Minibinder variants against a bacterial methyltransferase domain-containing protein

The target is a methyltransferase domain-containing protein from Bacteria, and the binder is a minibinder.

Target sequence: MDPITKYVHDYHSKLFQEHGATPRGVDWRDEIEMYVRYDKMLTVLDKDFKTFDEPASLLDVGCGWGGLYRRAEQLKLPILYTGADVVESMVDFGRKEFPNATFIQQNVLDLDTEGAYDFVVGNGIFTQKLDLSIQDMEKYVRRMVRKMFQLCRHGVAFNMISTRVNFILLQCLHSNVTCATR
Starting binder sequence: MRRDPKTIIIVIDAVDGDGIHEEIARLLPNADIEIVRDRPGHDPIAVEVRDAAELDALLDYLL

The two are predicted to dock like this:
């Protein structure tokens, strides 16, 4: 496991241990914010999801405890869901809680099959309050988005922090801002 | 070999300039700061990308 992936793993493992299967356990402030984020990610599918004739395969990168799948289930979206996370306890929770979905303990950067999924989503994997240099964060984002693009046939969705804002944060001496992009 | 485009949906978290822009301008009054937002409404940005070179160009803009 490379250093950045290990750092992200350790950060999210601690959150899940402290908060469980709640919004805070995957680094979201509350349930409303969590669902708004999920719904924005799901726009990678056609907005007329109810008219799909066959389910689309979706890879959820950094799936946490499976909240995106739970939302997709609530919306009755016809997807074949696979959640990937490096945190074993989250994957174990998802497998138990959501028997109709697939959960794998996997560093997605290690996957190589081009076009393995119709859609690939990365929600909250680039917006954590991480103690990384701007250069390391940019490398991580670029590497992961390239991988997600390789793995998808049709589309990718993710959220992120703008690096232009990161430049401004450096000018503010970092001490007052810890990627406060909640 | 030409490929069908892939859709990239991007959500820029917390780059709404209303609060953050004003706070940064107060801290750095002489800095030339531009916060780029796609549209009013601050909703997902959809970009059609054909290959890795276009993806890299998009990422160069975003990062």
């Amino acid at each position: 496991m490379d250093p950045i992936t290990k750092y992200v793993h350790d950060y999210h493992s601690k959150l899940f241990q402290e908060h469980g299967a709640t919004p805070r356990g995957v680094d979201w402030r509350d349930e409303i914010e969590m669902y708004v984020r999920y719904d924005k990610m799901l726009t990678v599918l056609d907005k007329d999801f109810k008219t799909f004739d066959e389910p689309a395969s979706l890879l959820d990168v950094g799936c946490g405890w499976g909240g995106l799948y739970r939302r997709a289930e609530q919306l009755k979206l016809p997807i074949l869901y696979t959640g990937a996370d490096v945190v074993e306890s989250m994957v174990d929770f998802g497998r138990k809680e959501f028997p109709n979905a697939t959960f794998i303990q996997q560093n997605v950067l290690d996957l190589d099959t081009e076009g393995a999924y119709d859609f690939v989503v990365g929600n909250g994997i680039f917006t954590q309050k991480l103690d990384l240099s701007i250069q390391d964060m940019e490398k991580y984002v670029r590497r992961m988005v390239r991988k997600m693009f390789q793995l998808c046939r049709h589309g990718v969705a993710f959220n992120m922090i703008s690096t232009r804002v990161n430049f401004i944060l450096l000018q503010c001496l970092h001490s007052n801002v810890t990627c406060a992009t909640r | 070999m030409r490929r069908d485009p892939k859709t990239i949906i991007i959500v820029i978290d917390a780059v709404d300039g209303d609060g953050i822009h004003e706070e940064i301008a107060r801290l750095l009054p002489n800095a030339d700061i531009e916060i780029v937002r796609d549209r009013p409404g601050h909703d997902p940005i959809a970009v059609e990308v054909r290959d890795a070179a276009e993806l890299d160009a998009l990422l160069d803009y975003l990062l």

The structures and the outcomes below are both computed: each call rests on predicted interface scores, and no affinity was measured.

In this binder, Thr7Arg + Asp13Glu was predicted not to alter binding. Residue 7 sits on the binder's first strand, and its backbone stayed hydrogen-bonded to the target's His154 and Val156 with either side chain. Residue 13, in the loop after that strand, kept its salt bridge with the target's Arg37 and its hydrogen bond to Asn159, losing only a contact with Thr127. Glutamate carries the same charge as aspartate, which probably explains why the pairing with Arg37 survived. The starting design stayed the current lead.

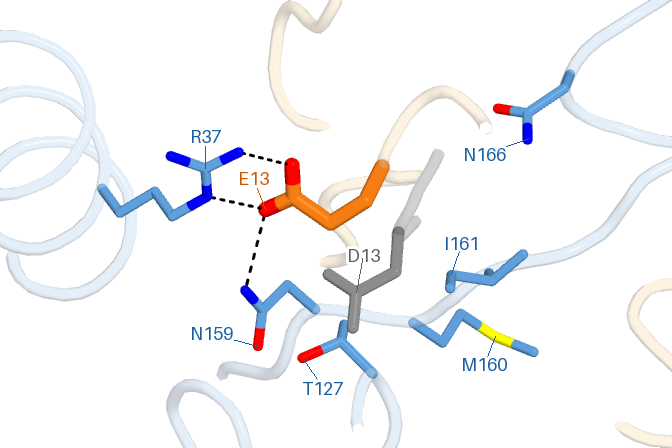
Close-up of Asp13Glu, with the old binder laid onto the new pose: old side chain gray, new one orange, and the target's Arg37, Thr127, Asn159 and Met160 among the residues in blue. Dashes in these pictures mark polar contacts in a single prediction; the description keeps to bonds found in a majority of the models.

In the Ile10Leu + Leu55Gln variant, the predicted interaction with the target was weakened. Ile10, on the first strand, had packed against the target's Phe158 and Met160; leucine kept only Phe158. Leu55, on the second helix, had packed against Val145, Arg146 and Phe149; glutamine lost Val145. The pose also shifted, and Asp13 lost its hydrogen bond to Asn159. A polar side chain probably suits the greasy surface near Val145 less well, but the pair doesn't show which mutation did the harm. The current lead was unchanged.

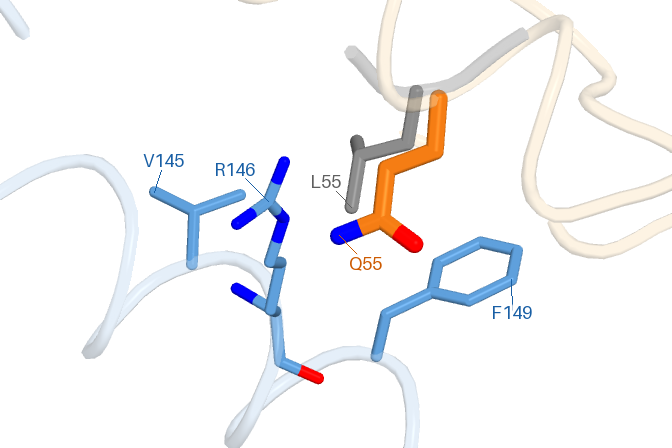
Close-up of Leu55Gln with the target's Val145, Arg146 and Phe149.

Lys6Ile + Thr7Phe seems to diminish affinity, by the model's estimate. Lys6, on the first strand, had used its side chain to hydrogen-bond to the backbone of the target's Phe149 and Cys152. Isoleucine still packed against both residues but cannot make those bonds, a likely part of the loss. Phe7 kept the strand's backbone pairing and gained no side-chain contact. The pose shifted as well, and Leu55 lost Val145, so the blame can't be divided. The starting design remained in place.

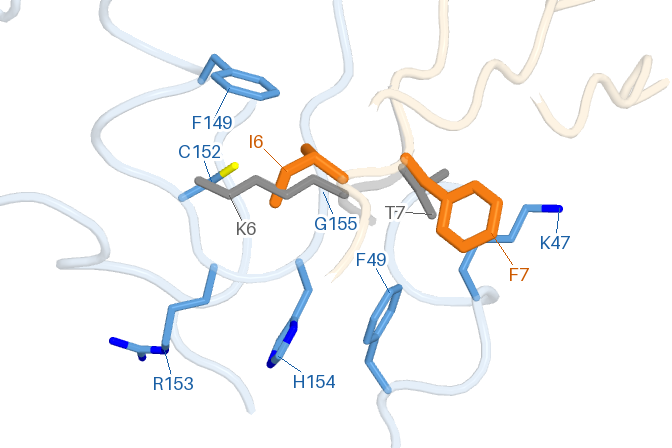
Close-up of Lys6Ile and Thr7Phe with the target's Phe149, Cys152, Arg153, His154 and Gly155 among the residues drawn.

For Ala14Thr + Leu27Ala, the model expected binding to hold. Ala14, in the loop after the first strand, had no steady contact, while Thr14 formed a hydrogen bond to the target's Asn166. Leu27, on the first helix, had packed against Cys172, and the smaller alanine no longer reached it. Elsewhere, the binder's Ile20 and Val36 picked up Val165 and Thr43. These small gains may have offset the lost contact. Neither mutation was carried forward.

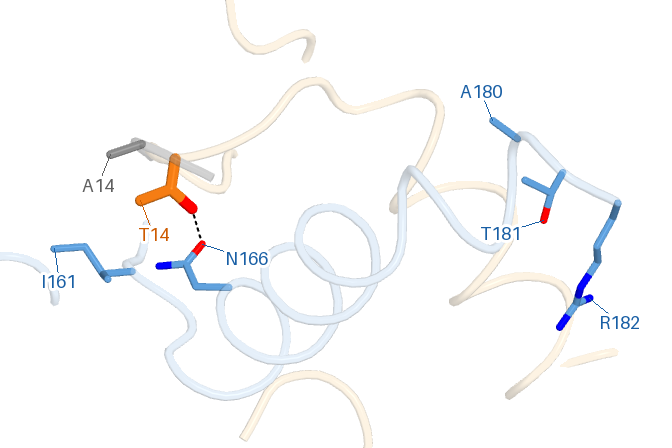
Close-up of Ala14Thr with the target's Ile161, Asn166, Ala180, Thr181 and Arg182.

Looked at Val49Gln + Asp60Glu today. Predicted call: greatly reduces binding. Val49, on the third strand, had packed against the target's Phe149, and Asp60, on the second helix, had formed a salt bridge with Arg142. The model could not place either new side chain reliably, so there are no new contacts to compare. Swapping a hydrophobic residue for a polar one beside Phe149 may have hurt, but the contacts do not explain the size of the drop. The current lead stood.

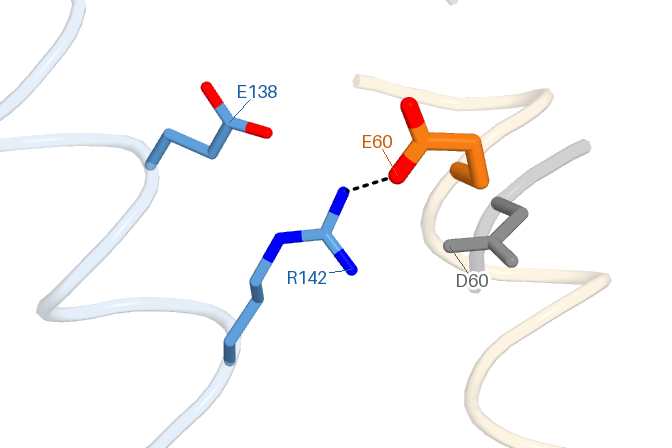
Close-up of Asp60Glu with the target's Glu138 and Arg142.

In this binder, Ile9Val + Ile33Thr was predicted to leave binding much as it was. Residue 9 lies on the first strand, and valine repeated all of isoleucine's contacts: packing on the target's Val44 and Ala157, and backbone hydrogen bonds with Val156 and Phe158. Residue 33, on the second strand, touched nothing on the target before or after. Asp56 lost its salt bridge with Arg142. Valine is only slightly smaller than isoleucine and just as hydrophobic, which probably accounts for the close match at position 9. The lead did not change.

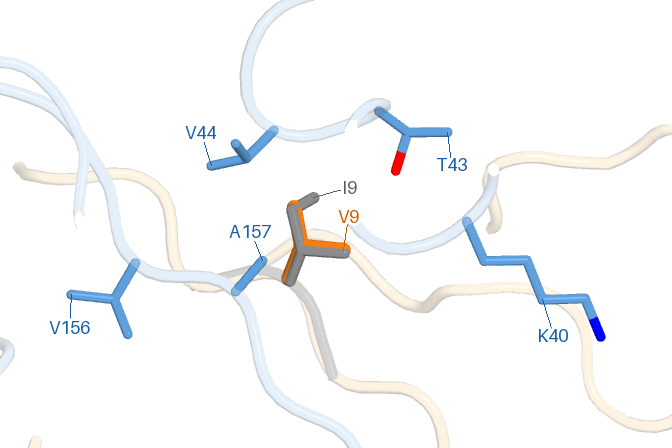
Close-up of Ile9Val with the target's Lys40, Thr43, Val44, Val156 and Ala157.

In the Leu27Met + Leu55Phe variant, the predicted interaction with the target was severely weakened. Met27 lost the contact with the target's Cys172, as Ala27 had in an earlier variant that held level. Phe55 still packed on Val145 and Phe149 but dropped Arg146. Asp13 lost its hydrogen bond to Asn159, and Asp56 its salt bridge with Arg142. The larger aromatic ring may fit poorly here, though the contacts alone don't account for so large a fall. The starting design was kept.

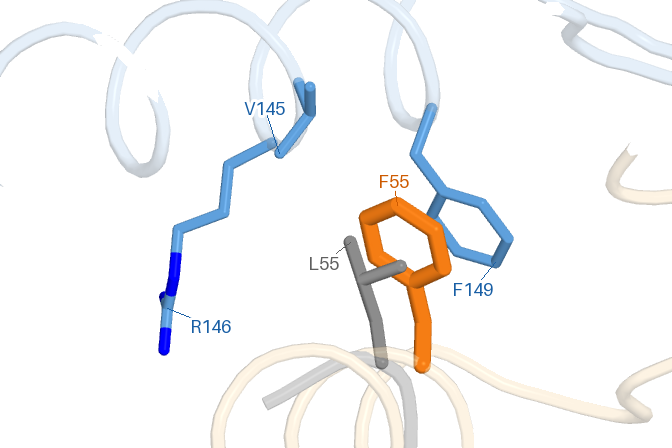
Close-up of Leu55Phe with the target's Val145, Arg146 and Phe149.

Thr7Arg + Pro40Asp seems to enhance affinity, by prediction. This time the Arg7 side chain hydrogen-bonded to the backbone of the target's Thr43 and Val44 and packed on Val44, while the strand pairing stayed. Asp40, in a loop, only grazed Arg29, where Pro40 had touched nothing steadily. The pose shifted, bringing Glu34 into a salt bridge with Lys40, though Asp13 lost Asn159. Arginine's long, polar side chain plausibly helped, but Thr7Arg had made no such bonds in the first variant, so the gain belongs to the pair. Both mutations were carried forward as the current lead.

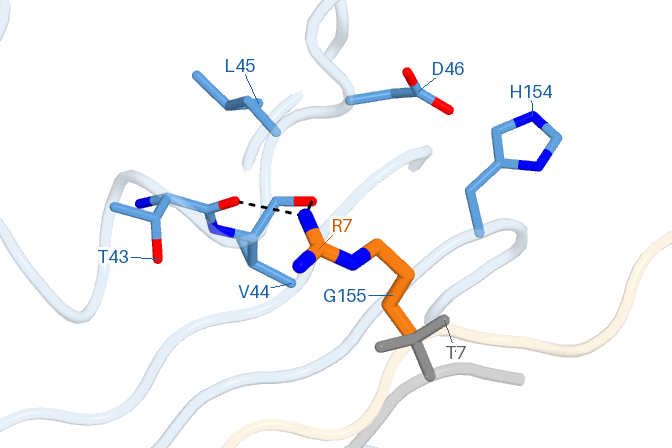
Close-up of Thr7Arg with the target's Thr43, Val44, Leu45, Asp46, His154 and Gly155.

For Leu59Phe + Leu63Lys, the model expected binding to fall. Phe59, on the second helix, spread over more of the target, adding Val141, Arg142 and Phe158 to Val145 and Met160. Leu63, near the binder's end, had packed on Glu138, Val141, Arg142 and Met160 and made a backbone hydrogen bond to Thr163. Lys63 kept only Glu138, now as a salt bridge. The new charge probably didn't repay the lost hydrophobic packing. The lead with Arg7 and Asp40 was retained.

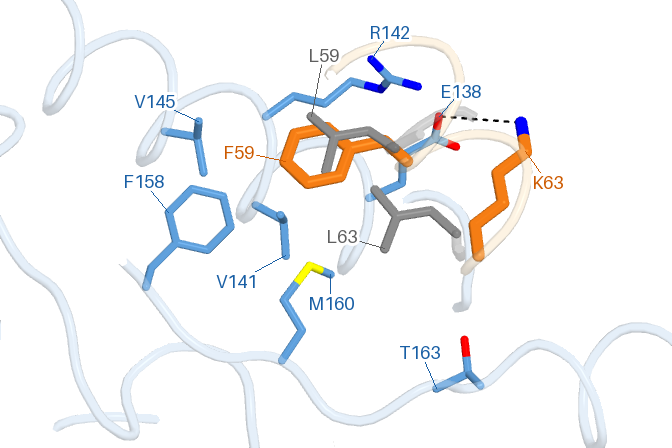
Close-up of Leu63Lys and Leu59Phe with the target's Glu138, Val141, Arg142, Val145, Phe158, Met160 and Thr163.

Looked at Arg7Lys + Leu63Glu today. Predicted call: reduces binding. Lys7 kept the side-chain hydrogen bond to the backbone of the target's Thr43 but lost the one to Val44. Glu63 kept its backbone bond to Thr163, yet gave up packing on Val141, Arg142 and Met160 and sat close to Glu138. Two negative charges repel, a likely cost at position 63. Asp56 regained a salt bridge with Arg142, without rescuing the prediction. Neither mutation was adopted.

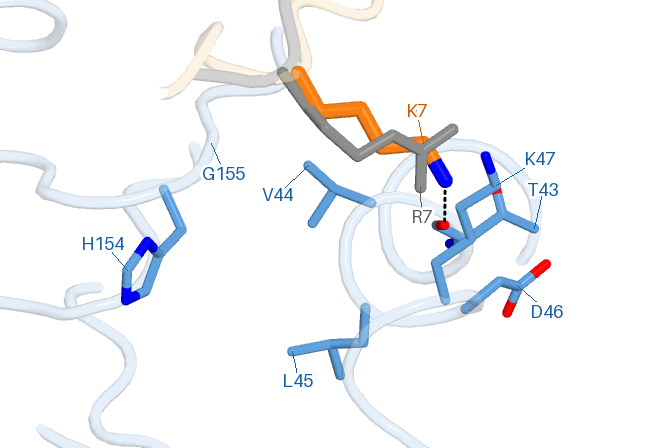
Close-up of Arg7Lys with the target's Thr43, Val44, Leu45, Asp46, Lys47, His154 and Gly155.

In this binder, Arg39Gln + Leu62Pro was predicted to reduce binding. Arg39, in a loop, had packed on the target's Ile32; Gln39 made no steady contact. Leu62, at the end of the second helix, had packed on Met160 and Ser162 and hydrogen-bonded through its backbone to Thr163. Pro62 merely brushed Phe167 and Gln171, and neighboring Leu63 lost Val141 and Arg142. Proline lacks a backbone N-H and tends to disturb helices, which may explain part of the loss. The current lead held its place.

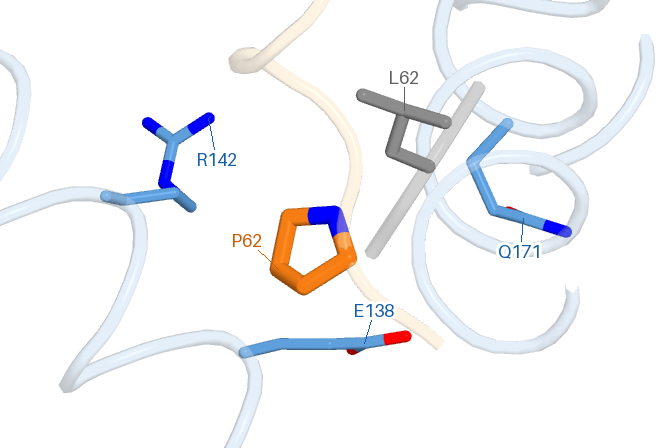
Close-up of Leu62Pro, with the old binder laid onto the new pose, and the target's Glu138, Arg142 and Gln171.

In the Ile9Val + Ala46Ile variant, the predicted interaction with the target was weakened. Val9 again matched isoleucine's contacts with Val44, Ala157, Val156 and Phe158. Ala46, on the third strand, had packed on the target's Lys40, while Ile46 made no steady contact. The pose shifted: Glu34 lost its salt bridge with Lys40 and Arg7 its bond to the backbone of Val44, although Val49 gained Phe149. The bulkier Ile46 may not have fitted in alanine's place. The lead was unchanged.

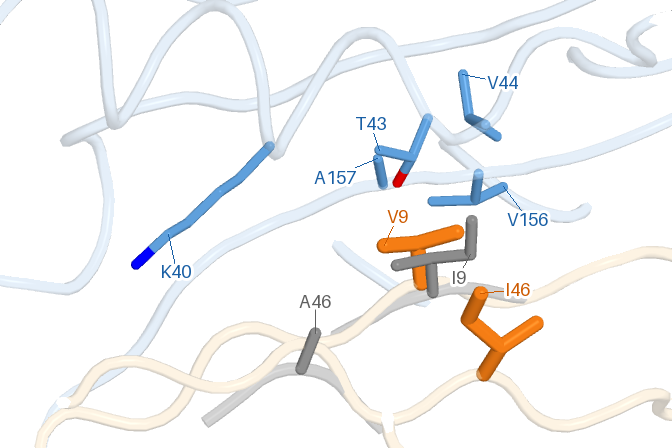
Close-up of Ile9Val, from the variant that also carries Ala46Ile, with the target's Lys40, Thr43, Val44, Val156 and Ala157.

Ile9Phe + Leu63Met seems to diminish affinity, according to the model. Phe9 kept isoleucine's contacts and added the target's Leu45. Met63 kept leucine's packing but lost the backbone hydrogen bond to Thr163. Nearby, Arg7 gave up its bonds to the backbone of Thr43 and Val44 for a salt bridge with Asp48. The larger Phe9 may have displaced Arg7, though the variant can't separate that from the change at 63. Neither mutation was kept.

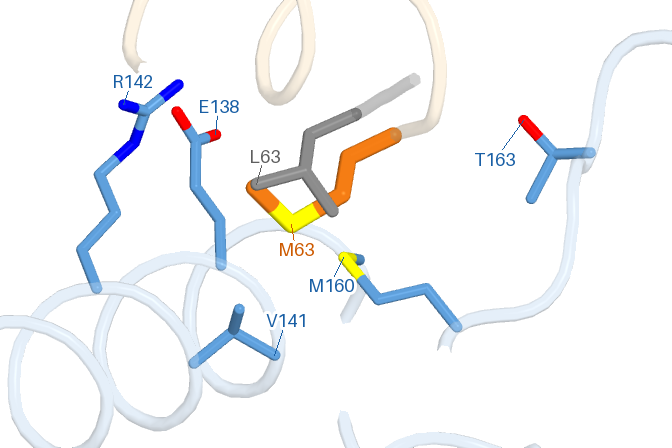
Close-up of Leu63Met with the target's Glu138, Val141, Arg142, Met160 and Thr163.

For Lys6Arg + Leu55Ala, the model expected binding to hold. Arg6 still hydrogen-bonded through its side chain to the backbone of the target's Phe149, but no longer to that of Cys152. In the current lead, Leu55 packed on Val145 and Phe158; the smaller Ala55 touched Phe149 instead. Asp13 regained its hydrogen bond to Asn159, and Arg39 formed a salt bridge with Asp30. Arginine shares lysine's positive charge and hydrogen-bonding ability, which may be why position 6 tolerated the swap. The lead stayed as it was.

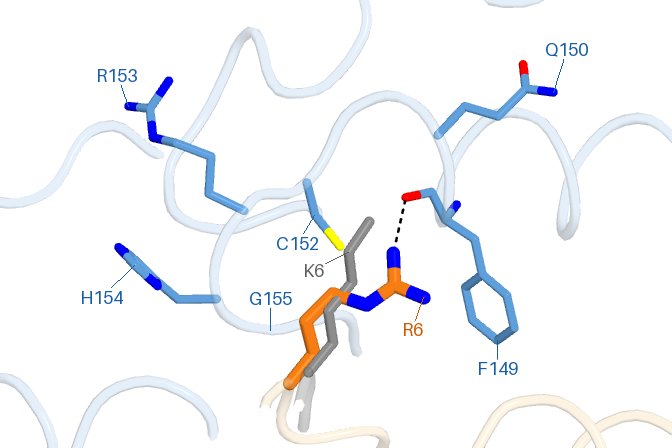
Close-up of Lys6Arg with the target's Phe149, Gln150, Cys152, Arg153, His154 and Gly155.

Looked at Ile9Ser + Leu55Gly today. Predicted call: greatly reduces binding. Ser9 still touched the target's Val44 and Ala157 and kept the backbone bonds with Val156 and Phe158. Gly55 had no steady contact, so Val145 and Phe158 lost their partner on the second helix. The likeliest reason is the loss of hydrophobic side chains at both positions, a cost that the contacts at position 9 do not reveal. The current lead was kept.

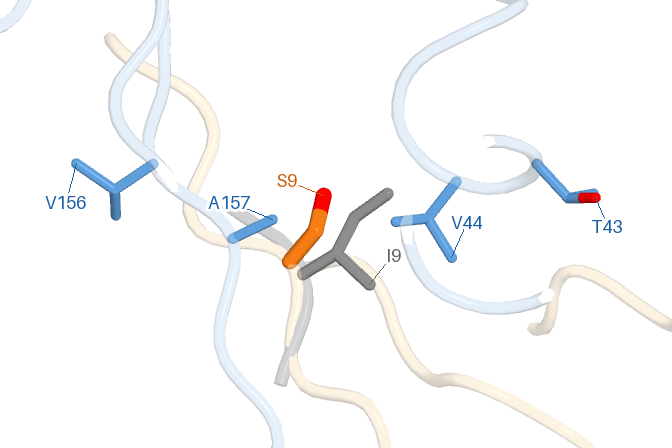
Close-up of Ile9Ser with the target's Thr43, Val44, Val156 and Ala157.

In this binder, Arg7Leu + Ile9Trp was predicted to reduce binding. Leu7 still packed on the target's Val44 but lost arginine's hydrogen bonds to the backbone of Thr43 and Val44, which a hydrocarbon side chain cannot make. Trp9 gained hydrogen bonds to Thr43 and to the backbone of Lys40. The pose shifted, and Lys6 lost its packing on Arg153 and His154. Trp9's new bonds evidently didn't make up for the losses in the prediction. The lead retained Arg7 and Ile9.

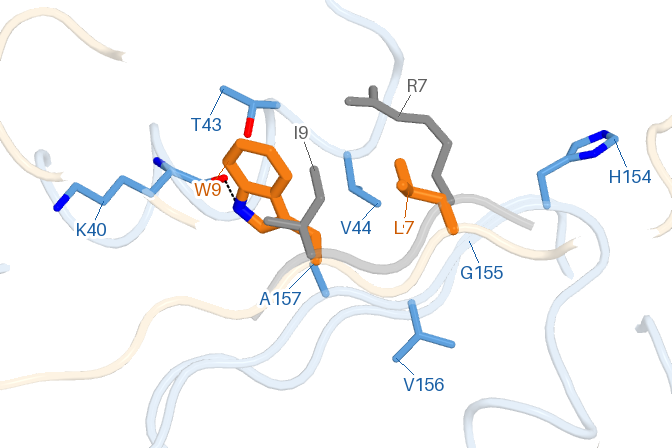
Close-up of Ile9Trp and Arg7Leu with the target's Lys40, Thr43, Val44, His154, Gly155, Val156 and Ala157.

In the Ile9Val + Ala14Gly variant, the predicted interaction with the target was strengthened. Val9 once more preserved isoleucine's contacts. Gly14 only grazed Asn166, much as Ala14 had grazed Val165. The pose shifted: Arg3 formed a salt bridge with the target's Glu114, the backbone of Asp13 hydrogen-bonded to Asn166, and Ile20 reached Leu169. In exchange, Glu34 lost Lys40 and Arg7 lost the backbone of Val44. Glycine's flexibility may have helped the loop settle, but the gain belongs to the pair. Both mutations were carried forward.

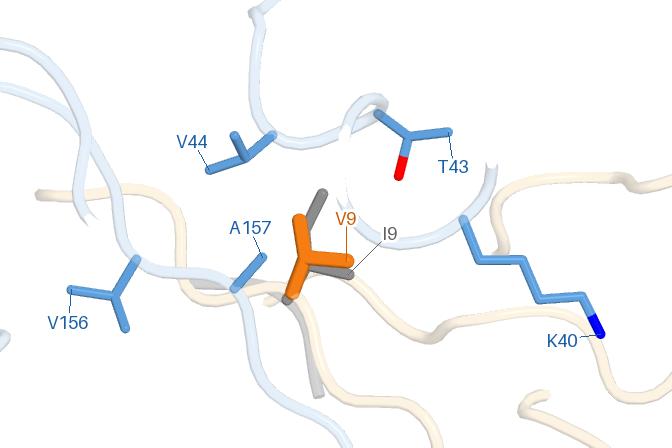
Close-up of Ile9Val, from the variant that also carries Ala14Gly, with the target's Lys40, Thr43, Val44, Val156 and Ala157.

That variant is the overall best, predicted to be far better than the starting design. It carries Thr7Arg, Ile9Val, Ala14Gly and Pro40Asp.

Final binder sequence: MRRDPKRIVIVIDGVDGDGIHEEIARLLPNADIEIVRDRDGHDPIAVEVRDAAELDALLDYLL

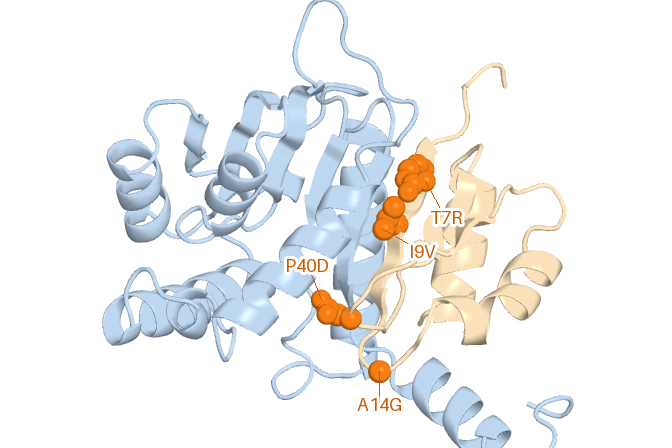
The whole final complex, target pale blue and binder pale orange, with the side chains that differ from the start shown as orange spheres.

The predictions favor a binder whose first strand pairs with the target's strand around Val156 and Phe158. On that strand, position 6 wants a positive side chain, lysine or arginine, to reach the backbone near Phe149. Position 7 favors arginine, which can bond to the backbone near Thr43. Position 9 favors valine or isoleucine: every variant with phenylalanine, tryptophan or serine there did worse, always alongside a second mutation. An acid at position 13 suits Arg37.

The second helix should offer hydrophobic side chains to Val145, Phe149 and Met160, with acids at 56 and 60 facing Arg142 and Arg146. Leucine is the safest choice at 55; alanine held level, while glutamine, phenylalanine and glycine came with losses. Leucine is also favored at 63, where lysine, glutamate and methionine all appeared in weaker variants. The predictions advise against proline at 62, a negative charge near Glu138, and a polar residue at 49, facing Phe149. Since all the mutations were tried in pairs, these are preferences, not isolated effects.